# Minibinder mutations against a Photorhabdus A/B barrel protein

The target was the Stress responsive A/B Barrel Domain protein from Photorhabdus.

Target sequence: MIRHILLLKFAPEIQEQQLTTIRDTAISMPHQIKGISSVVEWGGNVSSENKNKGFTHAITMTFDDQKAISNYLSHPAHDKLKDLLTDSVDDIIVFDYEV

Starting binder sequence: QVLDPTAPEPAQRRYFARELPRLRRLLRRLLRSRRQQGQQQGQQQQDEEDEEVMRRFSAAVRAGAPVPEIAALFARLKEILFGSV

Co-folded model of the target and the binder:
Amino acid sequence: MIRHILLLKFAPEIQEQQLTTIRDTAISMPHQIKGISSVVEWGGNVSSENKNKGFTHAITMTFDDQKAISNYLSHPAHDKLKDLLTDSVDDIIVFDYEV
Amino acid sequence: QVLDPTAPEPAQRRYFARELPRLRRLLRRLLRSRRQQGQQQGQQQQDEEDEEVMRRFSAAVRAGAPVPEIAALFARLKEILFGSV
Repeated sequence: MIRHILLLKFAPEIQEQQLTTIRDTAISMPHQIKGISSVVEWGGNVSSENKNKGFTHAITMTFDDQKAISNYLSHPAHDKLKDLLTDSVDDIIVFDYEV
Repeated sequence: QVLDPTAPEPAQRRYFARELPRLRRLLRRLLRSRRQQGQQQGQQQQDEEDEEVMRRFSAAVRAGAPVPEIAALFARLKEILFGSV
């Protein structure tokens, strides 16, 4: 399995409704896309260490294999997330690892 | 908000102009990260192609090129920067 992690730094003017829309879009993906092997997780930073470097939120997905990631990346439901993040992030980290 | 392709052209041009400096910063960070991980010959070509897309987008926005041309370049940048999200 492959774990796909997004760490998100948003533009300062981001509004709560934009965050809610991104969360709901990400969380809904297991209903729309085959090959997501667990629930999609969304979370805000709760660490008190002040080491998040302006990244305030994370999205975590787990995929069955590389074919499942390829299908996800080309799926219309992914296009919506891509558009929302294109409009709202000032920086992003994408990190994939085998589990 | 996201691009509205049904909006009048002046509104679409304002959207692209607003996005331009942010997309440029994101591309610079992406390229810096790629260089820190050790560049291969194929990666150097990809970086040069991605920089060219950014240069063409910036030039098209500043010159007031037709909106379909600007939107096509924007779509290429979106794929470079966010295609793997």

All structures and effects on binding described here were computed predictions, not measurements.

## 1. L26I+F82Y

Computed against the starting design, L26I+F82Y was negative for binding. Binder L26, in helix 1, had rested against target D90, and binder F82, in helix 3, against target K82, L85, T86 and V89. The mutant could not be placed reliably on the target. A tyrosine hydroxyl may have suited that largely nonpolar patch poorly, though either mutation could have been responsible. The starting sequence remained the working design.

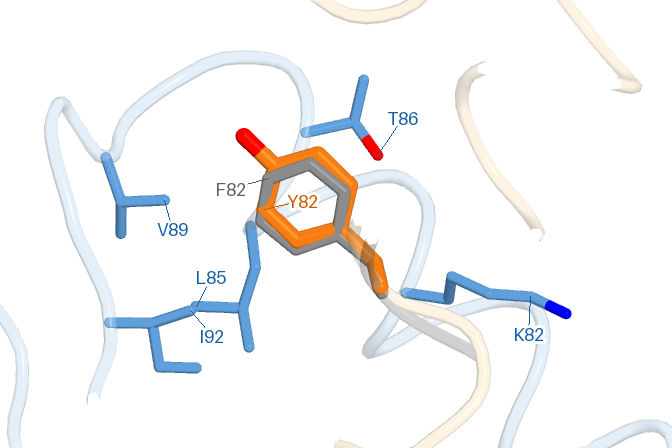
F82Y, with the old side chain in gray, the new one in orange, and target K82, L85, T86, V89 and I92 in blue. These views use one predicted model apiece and draw its polar contacts as dashes; the text follows the consensus of the predictions, so the two can differ.

## 2. F82I

Once F82I was in the sequence, predicted affinity was far lower. Isoleucine kept the position hydrophobic, yet no dependable binding mode emerged. The broad phenyl ring probably covered target K82, L85, T86 and V89 in a way that a shorter, branched side chain could not. Binder F82 stayed.

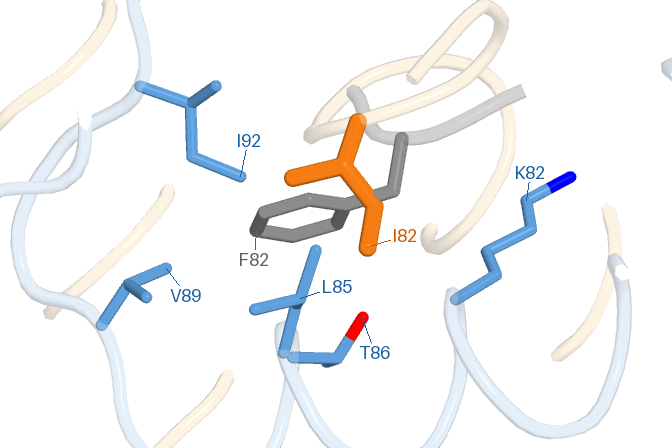
F82I beside target K82, L85, T86, V89 and I92.

## 3. L26Y+V85Y

L26Y+V85Y was predicted to render the binder far less potent at binding than the working design. V85, the binder's last residue, had nestled among target L6, H78, K82, L85 and I92, its backbone hydrogen-bonded to target H4 and Y72. The mutant had no reliable placement and was dropped. Tyrosine may have been too large for that pocket, although the added bulk at binder position 26 could also have mattered.

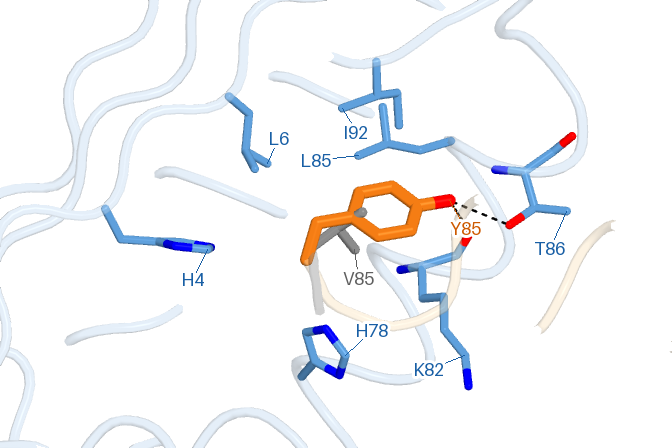
V85Y with target H4, L6, H78, K82, L85, T86 and I92.

## 4. V2P+F16L

For V2P+F16L, the computed binding verdict was favorable. In the binder's N-terminal loop, V2 had touched target D83 and D87 and made a backbone hydrogen bond to the latter. Proline lost that bond but kept both neighbors and added target L84, perhaps also stiffening the loop. Binder position 16 had no consistent target contact before or after. The pair entered the working design together, their contributions unresolved.

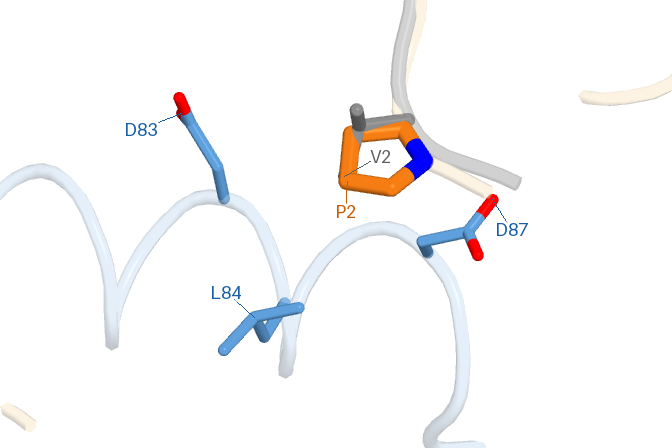
V2P beside target D83, L84 and D87.

## 5. L3Y+A17R

L3Y+A17R was worth a look, because it improved modelled binding. Neither binder position, 3 in the loop or 17 in helix 1, held a lasting target contact in either form, and binder V85 lost a backbone hydrogen bond to target H78. The contacts did not explain the gain. Both mutations were carried forward.

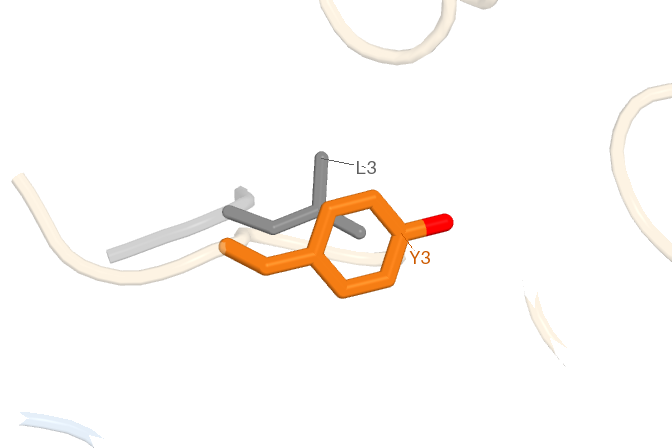
L3Y, with no target residue near enough to be drawn.

## 6. P2L+A59R

Computed against the working design, P2L+A59R came out negative for binding. Binder P2 at this stage touched target D83 and L84, while leucine also reached target D87. Binder position 59, in helix 2, made no regular contact either way. Lost proline rigidity or an indirect effect of the arginine may have outweighed the extra contact. Neither mutation was kept.

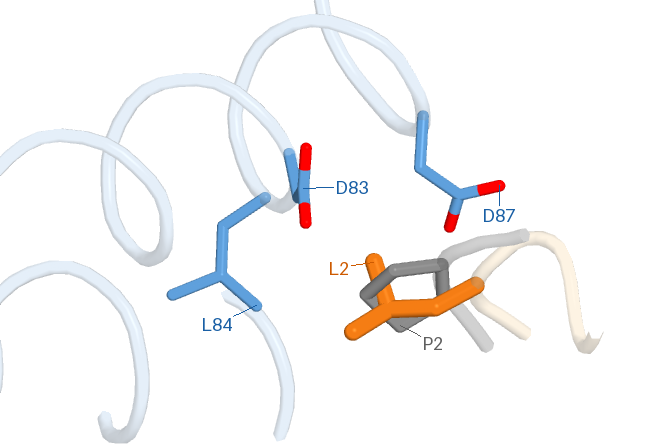
P2L beside target D83, L84 and D87.

## 7. K78H+G83K

With K78H+G83K in the sequence, expected affinity was much lower. Binder K78, in helix 3, had lain along target K82 and T86 and formed a salt bridge with target D83. Binder G83 had only grazed target L73, H78 and K82. No convincing complex was found, and the mutant was set aside. Histidine, shorter and mostly neutral, probably could not keep the bridge, and the new lysine may have been repelled by target K82.

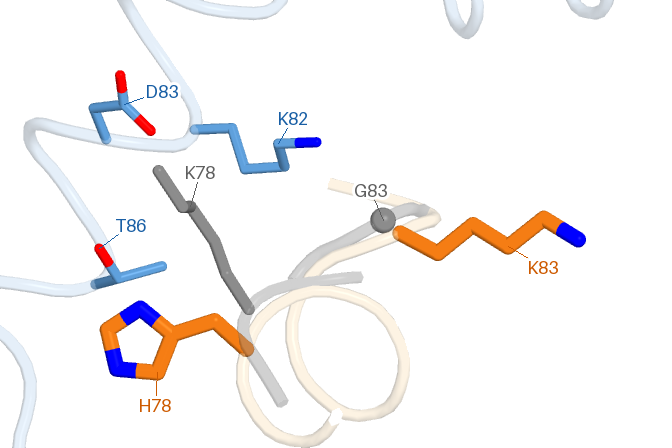
K78H+G83K with target K82, D83 and T86.

## 8. Y15H

Y15H was predicted to make the binder less potent at binding the target. Binder Y15, in helix 1, had hydrogen-bonded to target D87, which histidine scarcely reached, suggesting that tyrosine's length and hydroxyl mattered. Binder P2 also lost contact with target D83, while binder V85 regained its backbone hydrogen bond to target H78. The tyrosine was retained.

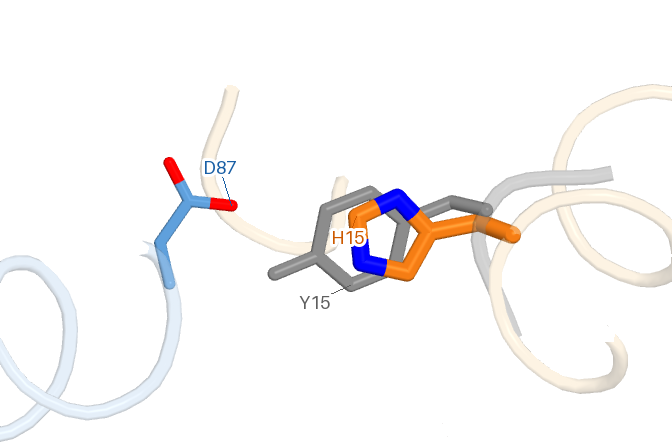
Y15H beside target D87.

## 9. P2R+R29H

The predicted binding verdict on P2R+R29H was strongly unfavorable. Binder R29, in helix 1, had hydrogen-bonded to the backbone of target D90 and leaned on target D91, while binder P2 had met target D83 and L84. The mutant's position on the target was uncertain, and it was discarded. Histidine may have lacked the reach and charge for this acidic stretch, but losing the proline could also have contributed.

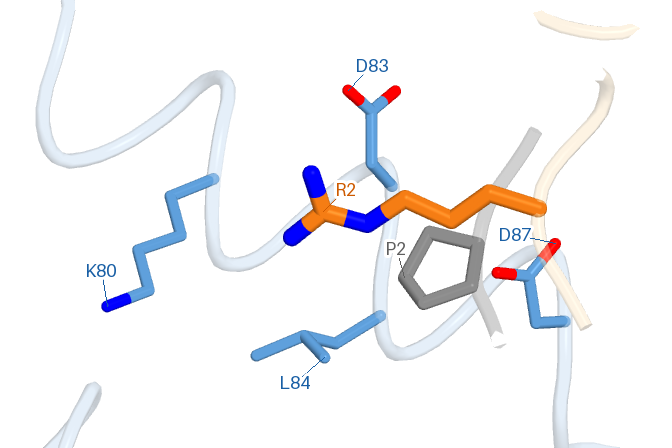
P2R with target K80, D83, L84 and D87.

## 10. K78M+V85W

K78M+V85W was of interest because it severely impaired computed binding. Methionine could not reproduce the salt bridge from binder K78 to target D83, and tryptophan probably overfilled the pocket that had held binder V85. Without a trustworthy bound structure, both explanations remained inferences. The working design was unchanged.

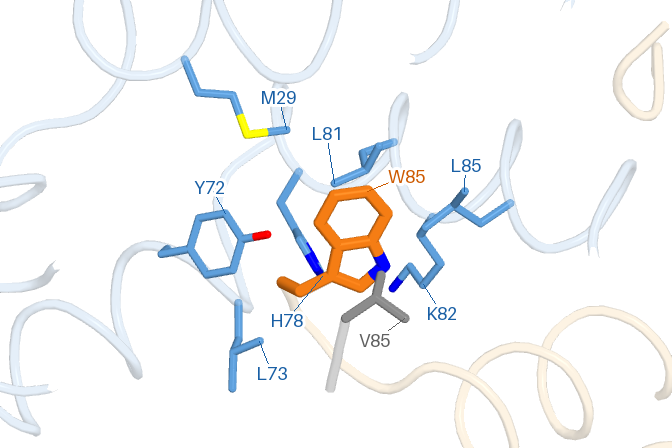
V85W laid onto the earlier design's pose, with target M29, Y72, L73, H78, L81, K82 and L85.

## 11. V85I

Computed against the working design, V85I was strongly negative for binding. Isoleucine preserved the backbone hydrogen bonds to target H4 and Y72 and most of the packing, exchanging target H78 for V94. However, binder K78 lost contact with target K82, and binder F82 with target L85. One extra carbon in a tight pocket seemed enough to disturb the seating of helix 3. Valine stayed.

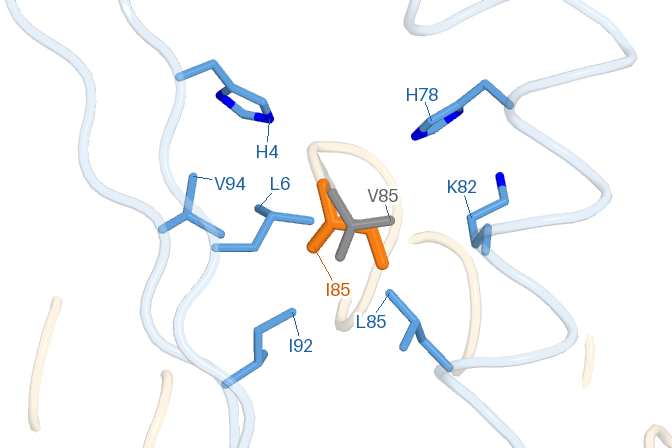
V85I among target H4, L6, H78, K82, L85, I92 and V94.

## 12. R22D+R25Y

Once R22D+R25Y was introduced, predicted affinity fell steeply. In helix 1, binder R22 had hydrogen-bonded to the backbone of target T86 and V89, and binder R25 had formed a salt bridge with target D90. The mutant found no credible bound arrangement and was rejected. Removing two positive charges and adding a negative one probably worked against this acidic surface.

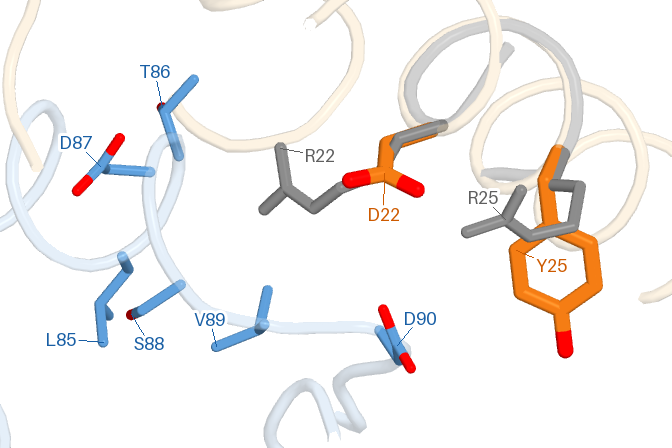
R22D+R25Y laid onto the earlier design's pose, with target L85, T86, D87, S88, V89 and D90.

## 13. R29W+E79Q

R29W+E79Q was expected to leave the binder far less potent at binding. It removed the binder arginine that had engaged target D90 and D91, along with the charge on binder E79, in helix 3, that had paired with target K82. The complex could not be modelled with confidence. Weakening polar anchors on two helices was a plausible cause, and neither mutation was adopted.

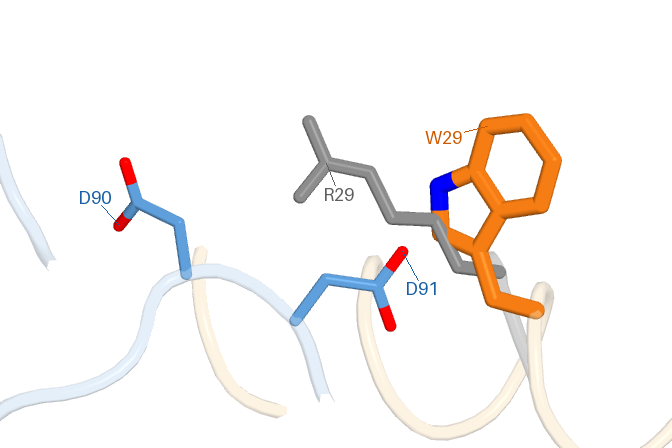
R29W beside target D90 and D91.

## 14. E19M

For E19M, the modelled binding verdict was strongly favorable. Binder E19, in helix 1, had held a negative charge close to target D87, whereas neutral methionine settled against target T86. Binder R22 also shifted a hydrogen bond from the backbone of target V89 to that of D87 and gained a salt bridge with target D90. Relief of repulsion, new packing and the rearranged arginine probably all helped. This mutant became the working design.

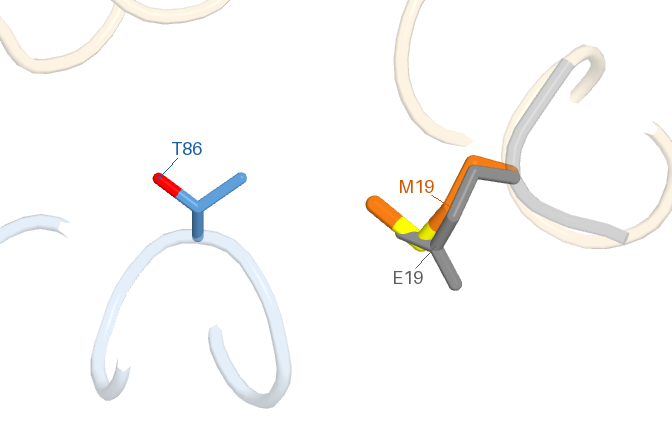
E19M beside target T86.

## 15. P2V+L16F

P2V+L16F merited a look, because it impaired predicted binding. It restored two starting residues. Binder P2 had been touching target D83, L84 and D87, but valine reached only the first two, and binder position 16 still had no stable contact. A new salt bridge between binder R18 and target D87 apparently did not compensate. Binder P2 and L16 stayed, again supported only as a pair.

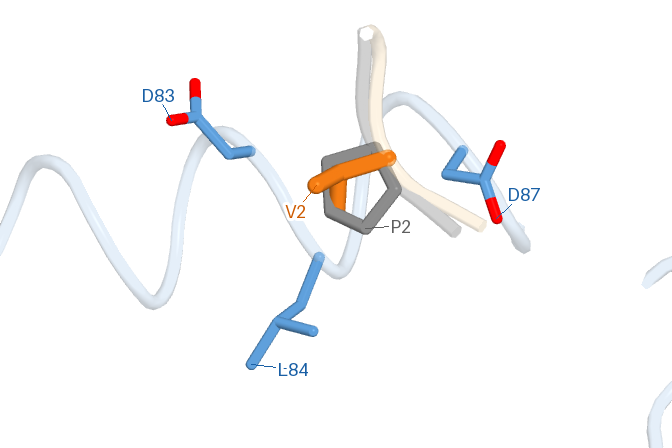
P2V beside target D83, L84 and D87.

## 16. F74V+K78R

Computed against the working design, F74V+K78R was heavily negative for binding. Binder F74 and K78 had both pressed against target T86 from helix 3, and neither replacement did, although arginine kept the salt bridge to target D83. Among other shifts, binder E79 approached the like-charged target D79, and binder V85 lost contact with target K82. Uncovering the threonine probably contributed, and the mutant was dropped.

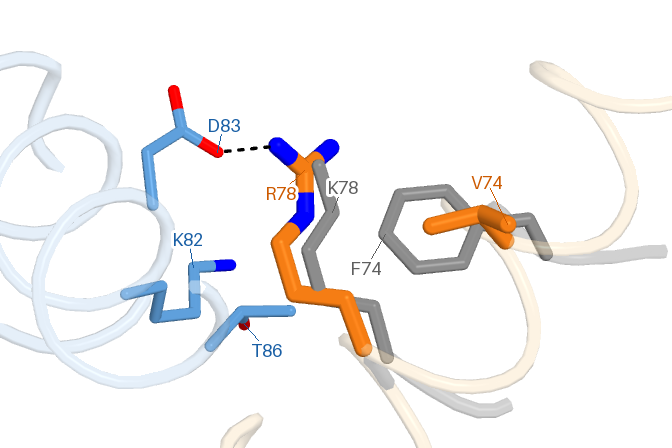
F74V+K78R with target K82, D83 and T86.

## 17. K78R

With K78R alone in the sequence, predicted affinity was lower. Arginine still bridged to target D83 and touched target K82, but it lost target T86 and brought its positive charge near that lysine. The milder decline suggested that F74V had added to the previous mutant's loss. Binder K78 was kept.

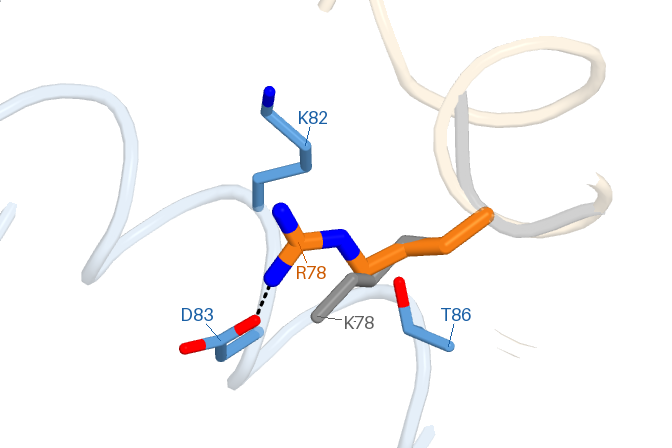
K78R with target K82, D83 and T86.

## The final design and what the target wants

The best design was mutant 14, carrying V2P+L3Y+F16L+A17R+E19M. It was predicted to bind far better than the start, with a confidently modelled interface.

Final binder sequence: QPYDPTAPEPAQRRYLRRMLPRLRRLLRRLLRSRRQQGQQQGQQQQDEEDEEVMRRFSAAVRAGAPVPEIAALFARLKEILFGSV

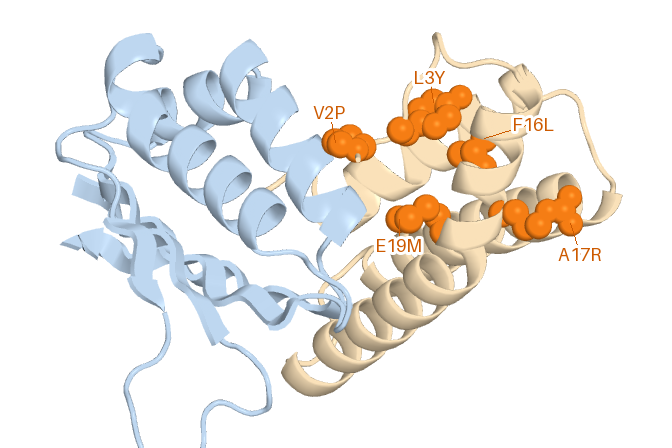
The whole final complex, with the target in pale blue, the binder in pale orange, and side chains that differ from the start as orange spheres.

Facing acidic target D87, D90 and D91, the predictions favored arginines at binder positions 22, 25 and 29, a hydrogen-bonding tyrosine at 15, and neutral methionine at 19 against target T86. They also favored binder P2 with L16, and Y3 with R17, though only the proline consistently touched the target.

At the binder's C-terminal end, they favored phenylalanines at 74 and 82 around target T86, lysine at 78 paired with target D83, glutamate at 79 paired with target K82, and a small terminal valine in the pocket by target L6 and I92. Several of these preferences rested only on double mutants. The predictions argued against acidic side chains near target D87, extra bulk at binder position 85, and even conservative-looking swaps such as F82I and K78R.